# Nanobody substitutions against an Arabidopsis Gnk2-homologous domain

The target is a Gnk2-homologous domain of cysteine-rich repeat secretory protein 59 from Arabidopsis thaliana.

Target sequence: HMDTFCIDSSRNTTGNTTYNKNLNTMLSTFRNQSSIVNNYNLTTGLASDTVYGMFLCTGDVNITTCNNCVKNATIEIVKNCTNHREAIIYYIDCMVRYSDKFF

Starting nanobody, numbered sequentially rather than by an antibody scheme: QLQLVESGGGLVQAGGSLRLSCTASGSYIMMGWFRQGPGKEREFVAYISWITGTTYYADSVKGRFTISRDNAKNTLYLQMNSLKSEDTAVYYCAALQLSGDKLSWVWGKGTRVTVSS

Backbone model:
């Protein structure tokens, strides 16, 4: 774990169980997909509950290292940025980002 | 184009100190120090959070090395105290860069540190 950015857009996800559910679906998908690919983009949800996200592993890591990194990153990003609508986490071997804004 | 220039390496007796510097030119997300000893794989040494200033150290250097930065000079420092022979290595400044959809570390040429007993 190198660095985490919890981005506050003056609103948070407290009480928005749909946004949080969509985020959790996204992060679970990242944990599965990182066993297959070293980068992935996903959009979950609709309208005001849409979550945009991605993961990237560094270009020189094997898939096992990528998967382990993304598993850890997806757990820590939620733990460190509870109820934030945007966050980015950087590890030595990967990064994970989610946002309520298209990126 | 991102370029990293390390300096401050040299020969020092065990128990001595050195201060390494790394000046960056170009765009990057974060920076840290790594090292590669004779016949060993490159290993993490220290990182400082670009946002919070929180420091992270490999267990082998905790309490002896201090990482810091000077944002005005775009320079990263590593103060190495109580040096041991096992600290002998080429020390690399490295920066994490996102170029398009590729996340990668960019490495400096390294600066050699030799610790004699």
């Amino acid at each position: 774990h190198m660095d985490t950015f919890c981005i506050d857009s003056s609103r948070n996800t407290t009480g928005n169980t749909t946004y949080n559910k969509n985020l959790n679906t996204m992060l679970s998908t990242f944990r599965n997909q990182s066993s297959i690919v070293n980068n992935y983009n996903l959009t979950t949800g609709l309208a005001s509950d849409t979550v945009y996200g991605m993961f990237l592993c560094t270009g020189d890591v094997n898939i096992t290292t990528c998967n382990n990194c993304v598993k850890n990153a997806t757990i820590e990003i939620v733990k460190n940025c509870t109820n934030h609508r945007e966050a980015i986490i950087y590890y030595i071997d990967c990064m994970v980002r989610y946002s309520d804004k298209f990126f | 184009q991102l370029q990293l220039v390390e300096s401050g390496g040299g020969l020092v007796q065990a128990g001595g100190s050195l201060r390494l510097s790394c000046t960056a030119s170009g765009s990057y997300i974060m920076m840290g120090w790594f090292r590669q000893g004779p016949g060993k794989e490159r290993e993490f040494v220290a990182y400082i959070s670009w946002i919070t200033g929180t420091t992270y150290y490999a267990d082998s250097v905790k309490g002896r090395f201090t990482i810091s930065r000077d944002n005005a000079k775009n320079t990263l420092y590593l103060q190495m105290n109580s040096l041991k022979s096992e600290d002998t290595a080429v020390y690399y400044c490295a920066a994490l860069q996102l170029s398009g959809d590729k996340l990668s570390w960019v490495w400096g040429k390294g600066t050699r540190v030799t610790v004699s007993s």

Every structure and outcome here comes from computational prediction, and none from measurement.

## Around target Asp3 and Ile92

Candidate 1 changes binder Thr54 to Asn, and predicted affinity is essentially unchanged. The threonine has no stable partner, and the asparagine only grazes target Asp3. Binder Tyr47 and Thr52 gain hydrogen bonds to that aspartate without evident benefit, so the starting design remains the incumbent, the best so far.

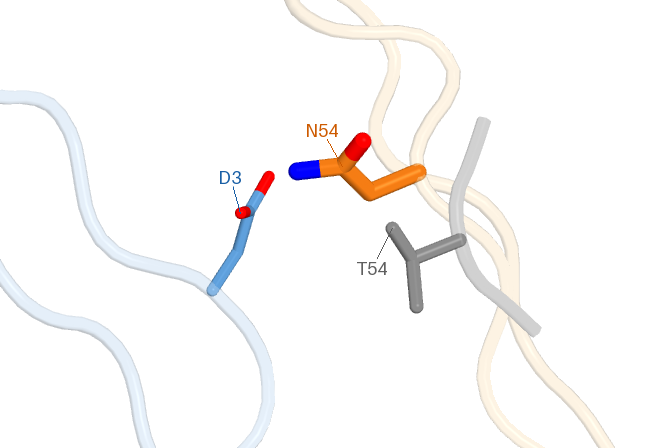
Binder Thr54 to Asn beside target Asp3, with the old side chain gray, the new one orange and the target blue. Only one of the repeated predictions is pictured each time, with dashes for its possible hydrogen bonds; the text counts only contacts that most of the models share.

Candidate 2 pairs binder Trp50 to Ser with Thr52 to Gly, and predicted affinity falls. Neither original residue makes much contact, yet the complex can no longer be modelled reliably. Removing a large ring and adding a flexible glycine may loosen the loop facing target Asp3.

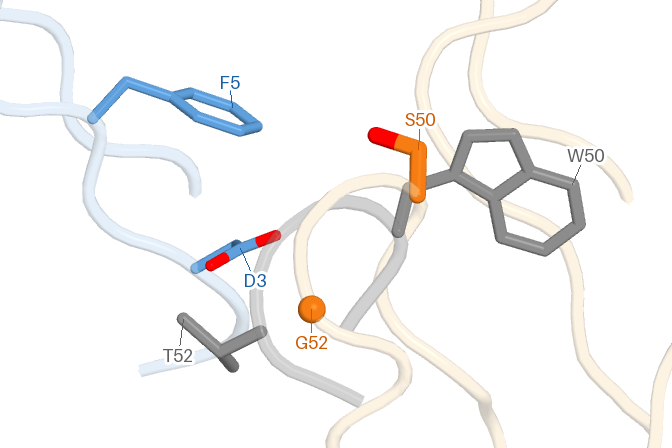
Binder Trp50 to Ser and Thr52 to Gly, with target Asp3 and Phe5.

Candidate 3, binder Trp105 to Arg, ranks higher and becomes the incumbent. The tryptophan lies against target Met2 and Ile92 and hydrogen-bonds to the Ile92 backbone. Arginine keeps that bond, adds one to target Thr58, and forms salt bridges with target Asp60 and Asp93. A positive charge probably suits this acidic patch better than an aromatic ring does. Elsewhere, binder Thr52 engages target Asp3 and Phe5, and binder Leu98 meets target Met95.

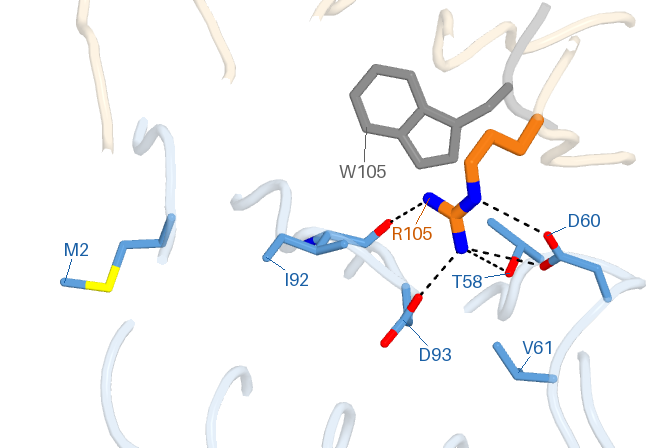
Binder Trp105 to Arg among target Met2, Thr58, Asp60, Ile92 and Asp93.

Candidate 4 combines binder Lys102 to Ala with Arg105 to Asn and underperforms in silico, with no dependable placement on the target. Lys102 only brushes target Leu56, so the likelier cause is that short, neutral asparagine cannot replace the arginine's salt bridges, though the substitutions are not separated.

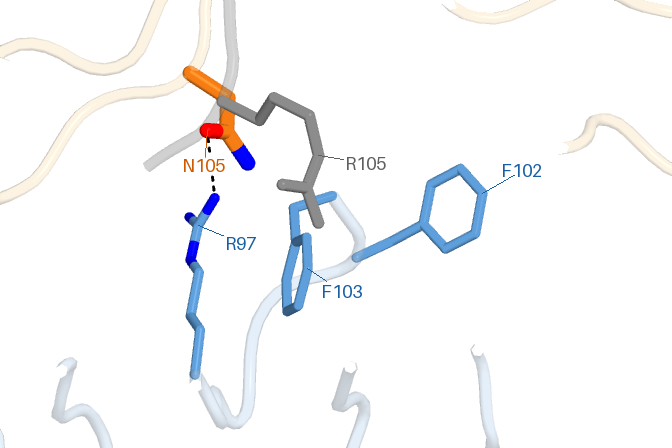
Binder Arg105 to Asn, with the old binder overlaid on the new pose near target Arg97, Phe102 and Phe103.

## The rim near target Asp3 and Leu56

Candidate 5 takes binder Thr54 to Met and ranks level with the incumbent. The threonine's marginal contact with target Asp3 disappears, and the longer, nonpolar methionine finds no lasting partner. It is not retained.

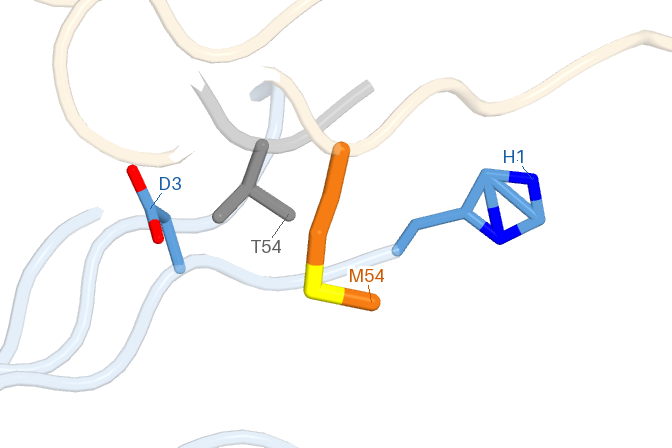
Binder Thr54 to Met near target His1 and Asp3.

In candidate 6, binder Asp101 to Asn leaves predicted affinity about where it was. Both side chains merely skim target Met54 and Leu56, which suggests that the charge matters little here. The incumbent stays.

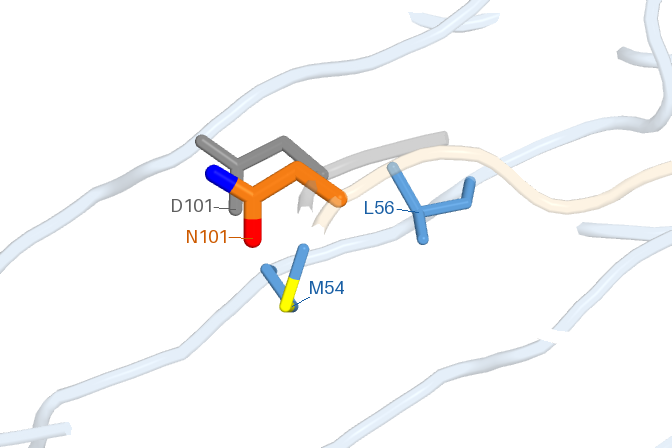
Binder Asp101 to Asn beside target Met54 and Leu56.

## The target strand bearing Asp3 and Phe5

Candidate 7 changes binder Trp50 to Ala, Thr52 to Ser and Thr54 to Asn, and predicted affinity rises. All three carry forward. Position 50 has no stable contact before or after, and Ser52 preserves the hydrogen bond to target Asp3 and the contact with target Phe5. Asn54 now hydrogen-bonds to Asp3 as well. Since Asn54 alone brings no gain in candidate 1, its surroundings may matter, but no single substitution can take the credit.

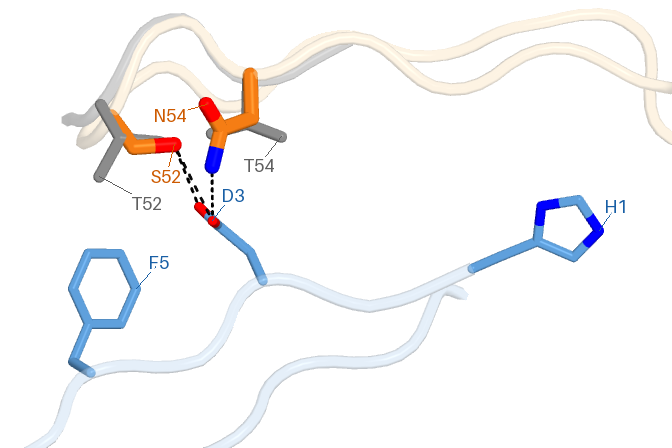
Binder Thr52 to Ser and Thr54 to Asn, with target His1, Asp3 and Phe5.

Candidate 8, with binder Met30 to Trp, Ser52 to Leu and Tyr56 to Phe, gives a slight predicted loss. Trp30 trades contact with target Tyr90 for contact with Ile92 and a bond to the Tyr91 backbone. Leu52 and Phe56 lack hydroxyls, and their positions lose hydrogen bonds to target Asp3 and the Met2 backbone, respectively. Binder Trp107 also loses its bond to target Asp60. These polar losses may outweigh the new contacts.

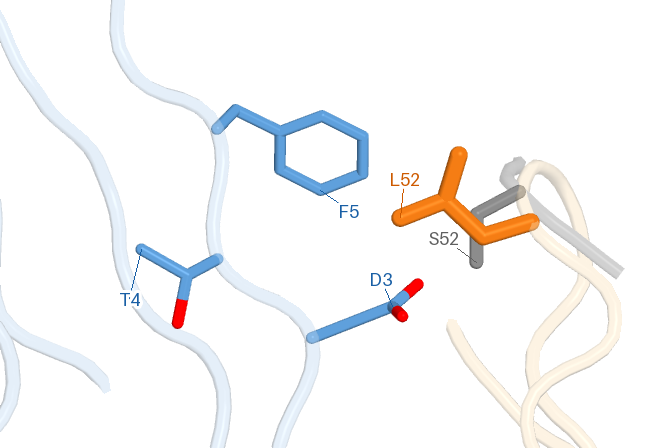
Binder Ser52 to Leu against target Asp3, Thr4 and Phe5.

Candidate 9 returns binder Ser52 to Thr, with no appreciable change in rank. Either residue hydrogen-bonds to target Asp3 and rests against Phe5, so a small hydroxyl side chain appears sufficient. The incumbent keeps serine.

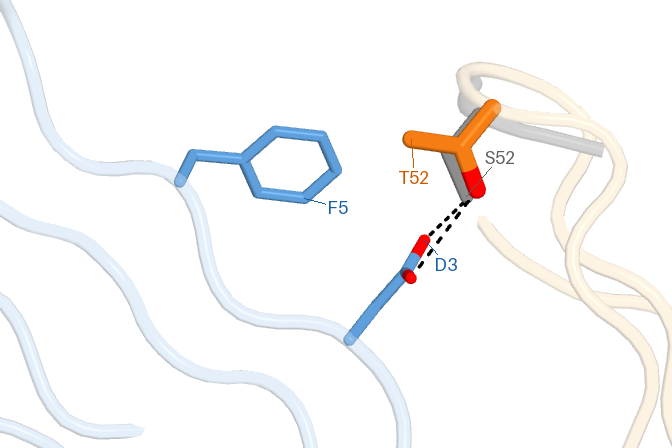
Binder Ser52 to Thr beside target Asp3 and Phe5.

## Across the target face, from Phe5 to Tyr90 and Asp60

Candidate 10 changes binder Ile51 to Arg and Arg105 to Tyr, and predicted affinity falls sharply. No credible binding arrangement emerges. One substitution puts a charge where isoleucine meets the ring of target Phe5, and the other removes the charge paired with target Asp60 and Asp93. Either could be responsible.

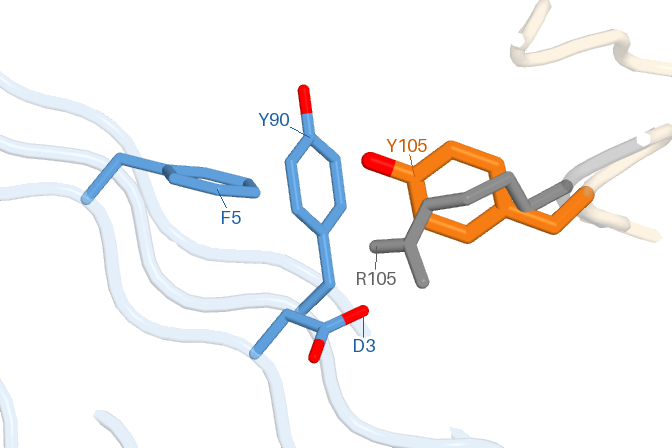
Binder Arg105 to Tyr, with the old binder superimposed on the new pose near target Asp3, Phe5 and Tyr90.

Candidate 11 carries binder Met30 to Phe, Ala50 to Ser and Asn54 to Ser, and it ranks far lower. Phe30 extends its contacts from target Tyr90 to Tyr91 and Ile92, while position 50 still has no regular partner. Ser54 loses the hydrogen bond to target Asp3, and so does the unchanged binder Ser52. The added aromatic packing apparently cannot make up for a thinner network around the aspartate.

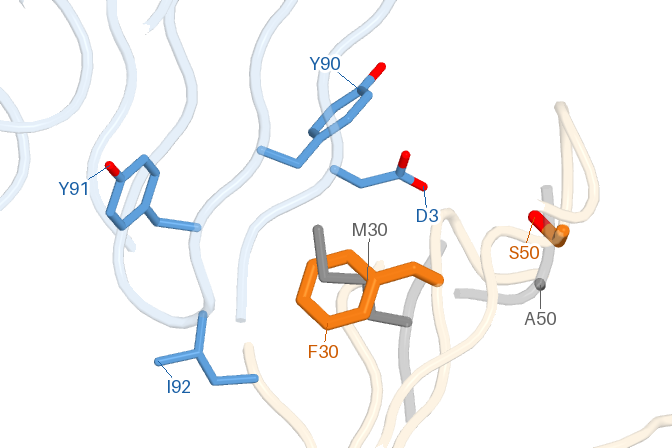
Binder Met30 to Phe and Ala50 to Ser, with target Asp3, Tyr90, Tyr91 and Ile92.

Candidate 12, binder Met30 to Arg plus Asn54 to Arg, is a predicted loss. Arg30 stays against target Tyr90 and adds a bond to its backbone. Arg54 replaces the hydrogen bond to target Asp3 with a salt bridge and reaches the backbone of target Thr4. These favorable-looking contacts do not explain the result, although partly burying a charge at position 30 could be costly.

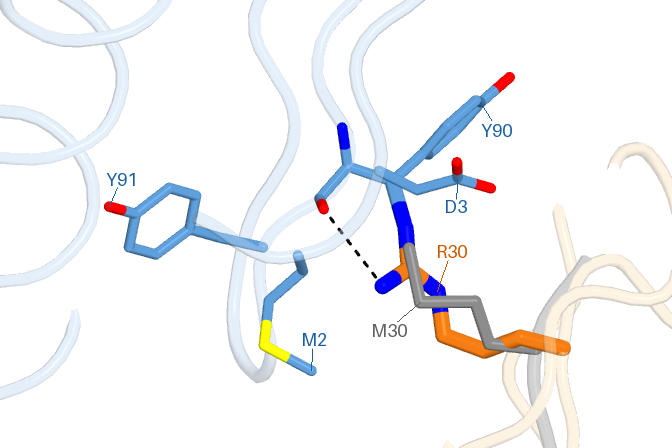
Binder Met30 to Arg among target Met2, Asp3, Tyr90 and Tyr91.

With binder Tyr47 to His and Ser49 to Arg, candidate 13 has much lower predicted affinity. In the incumbent, Tyr47 bonds to the backbone of target His1 and Met2 and touches Ile92, while Ser49 hydrogen-bonds to target Asp3. The new complex is too uncertain to read. Arginine may be too large for the serine's space despite its complementary charge, and histidine may fall short of the tyrosine's partners.

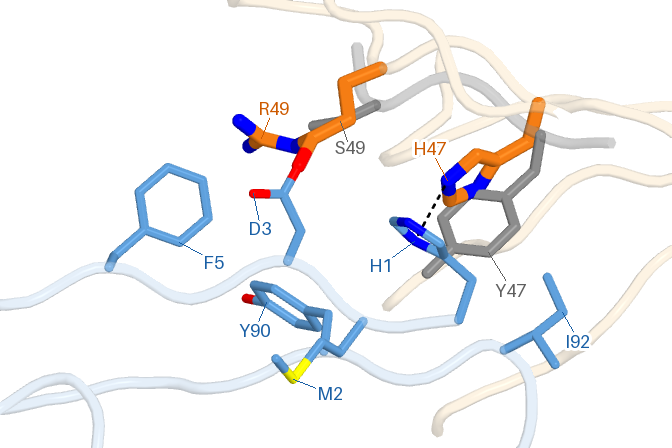
Binder Tyr47 to His and Ser49 to Arg, with target His1, Met2, Asp3 and Ile92.

## The target patch at Leu56 and Met95

Candidate 14 changes binder Met30 to Val, Ile51 to Tyr and Leu103 to Tyr, and it underperforms in silico. Val30 touches target Met2 instead of Tyr90, and Tyr51 stays on target Phe5. Leu103 nestles among target Leu56, Cys57, Thr58, Cys94 and Met95; tyrosine keeps most of these and also reaches Tyr90, Asp93 and the Tyr91 backbone. Its bulky, polar ring may fit this largely nonpolar patch less well, but the cause is not isolated.

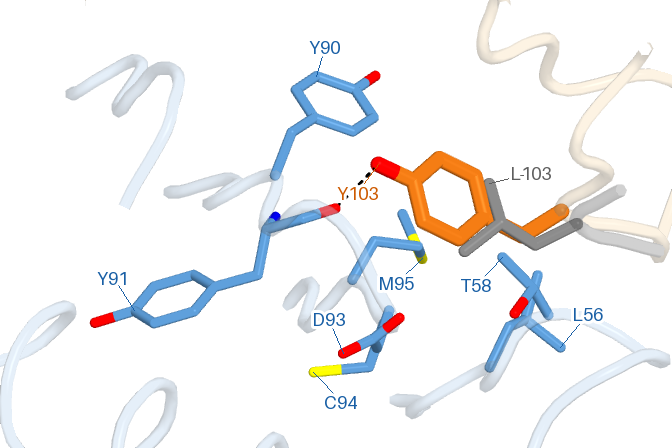
Binder Leu103 to Tyr among target Leu56, Thr58, Tyr90, Tyr91, Asp93, Cys94 and Met95.

Candidate 15 joins binder Tyr56 to Met with Leu103 to Thr for a large predicted loss, and the nanobody's position becomes uncertain. Methionine cannot reproduce the tyrosine's hydrogen bond to the target Met2 backbone, and the smaller, polar threonine probably covers the target's Leu56 and Met95 poorly. Both may contribute.

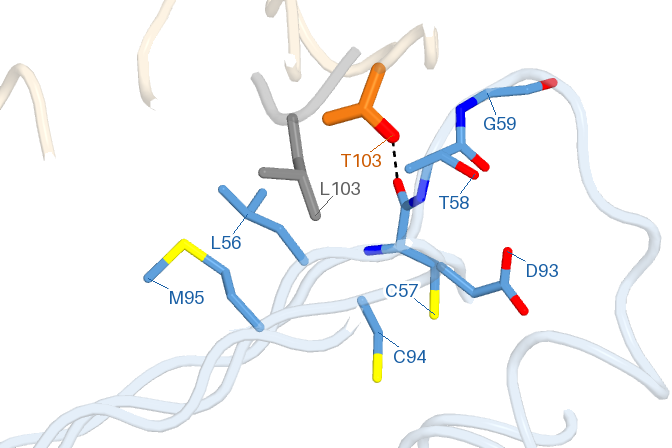
Binder Leu103 to Thr, with target Leu56, Cys57, Thr58, Cys94 and Met95.

Candidate 16 joins binder Asp101 to Asn with Ser104 to Thr and outperforms the incumbent in silico, replacing it. Asn101 lightly touches target Met54 as well as Leu56, and Thr104 gives up the serine's faint contact with target Thr58. The contacts do not account for the gain. Asn101 alone makes no difference in candidate 6, on an earlier incumbent, so the threonine or the pair may help shape the loop carrying binder Leu103 and Arg105.

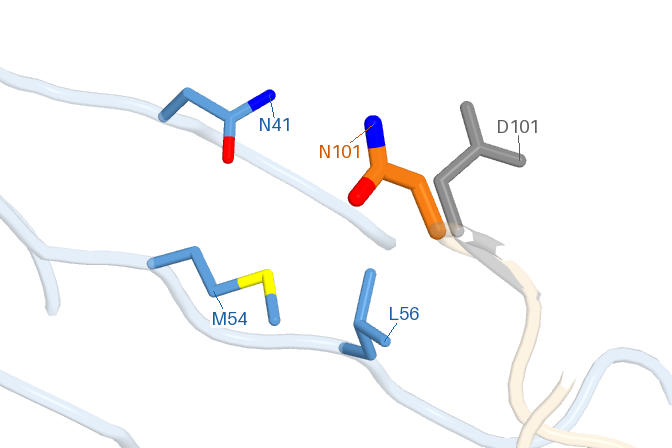
Binder Asp101 to Asn near target Asn41, Met54 and Leu56.

## Binder loops at the edge of the interface

Candidate 17 changes binder Asn54 to Arg and Lys102 to Arg; predicted affinity holds steady, and neither is kept. Arg54 again forms a salt bridge with target Asp3 and bonds to the Thr4 backbone, but binder Tyr56 lets go of target Met2, perhaps cancelling any benefit. Position 102 still only grazes target Leu56. Tolerance of Arg54 here points tentatively to Arg30 as the liability in candidate 12.

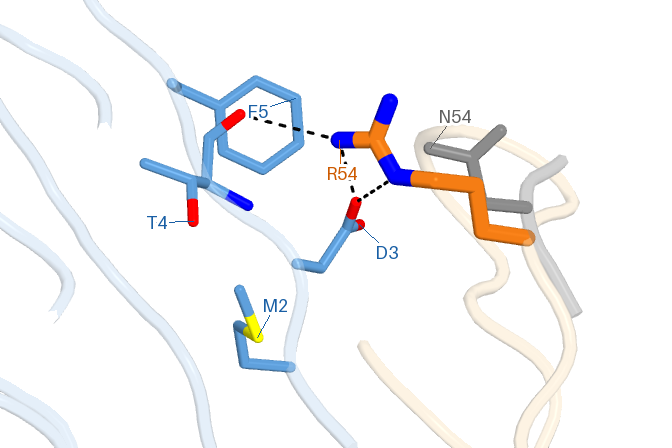
Binder Asn54 to Arg beside target Met2, Asp3, Thr4 and Phe5.

Candidate 18, binder Gly100 to Asn, ranks about the same and is not adopted. Neither residue engages the target consistently. Binder Tyr47 gains bonds to the backbone of target His1 and Met2, with no apparent benefit.

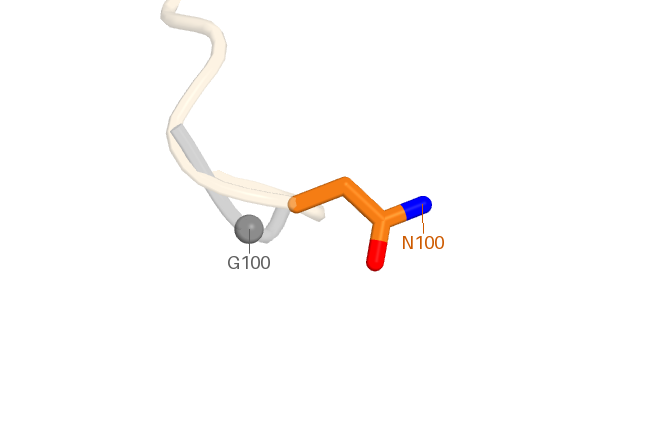
Binder Gly100 to Asn, with no target residue near enough to draw.

Candidate 19, binder Met31 to Ile, has higher predicted affinity and becomes the incumbent. Neither side chain has a lasting target contact, so the interface offers no direct explanation. Branched isoleucine might steady the neighboring binder residues that face target Tyr90.

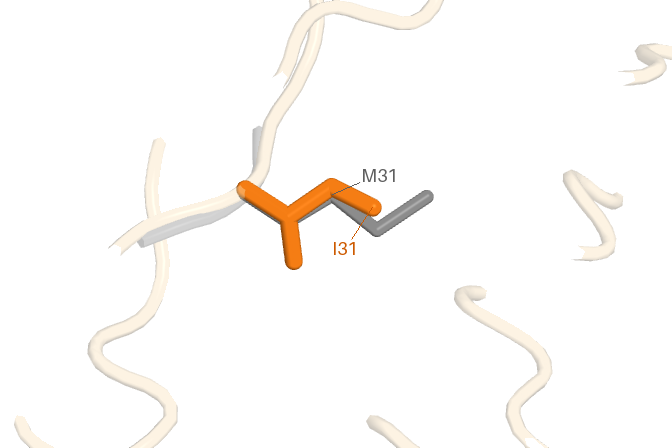
Binder Met31 to Ile, with no target residue within drawing range.

## What the predictions favor at this interface

Candidate 19 is the overall best, with far higher predicted affinity than the start. It carries Met31 to Ile, Trp50 to Ala, Thr52 to Ser, Thr54 to Asn, Asp101 to Asn, Ser104 to Thr and Trp105 to Arg, and its interface is modelled with confidence.

Final nanobody: QLQLVESGGGLVQAGGSLRLSCTASGSYIMIGWFRQGPGKEREFVAYISAISGNTYYADSVKGRFTISRDNAKNTLYLQMNSLKSEDTAVYYCAALQLSGNKLTRVWGKGTRVTVSS

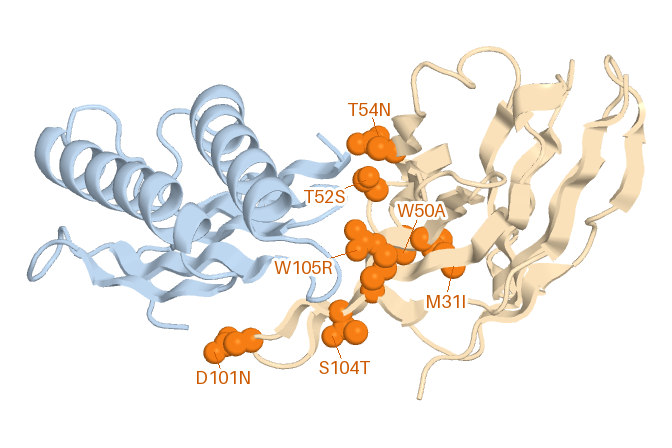
The whole final complex, with the target pale blue, the binder pale orange and the side chains that differ from the start as orange spheres.

The predictions favor different partners for the target's two acidic sites. Target Asp60 and Asp93 suit arginine at binder position 105, the best-explained single gain, supported by a hydrogen bond from binder Trp107. Target Asp3 suits compact, neutral hydrogen-bond donors: binder Ser49, serine or threonine at 52, and Asn54. Arginine at 54 shows no advantage in the combinations tried.

Around these sites, the models favor nonpolar and aromatic packing. Binder Leu103 covers the target patch at Leu56 and Met95, helped by binder Leu98. Binder Ile51, Ile29 and Tyr56 meet target Phe5, Tyr90 and Met2, respectively, and binder Phe34, Phe44 and Tyr47 gather around target Ile92. Binder Ile31 and the Asn101 and Thr104 pair seem to help indirectly.

The warnings are less certain because they all come from combined substitutions. The predictions disfavor binders that lose the charge at 105, replace Leu103 with tyrosine or threonine, put a bulky residue at 49, or shed hydrogen bonds to target Asp3. Every candidate that replaces binder Met30 also ranks lower, even when the new side chain touches more of the target.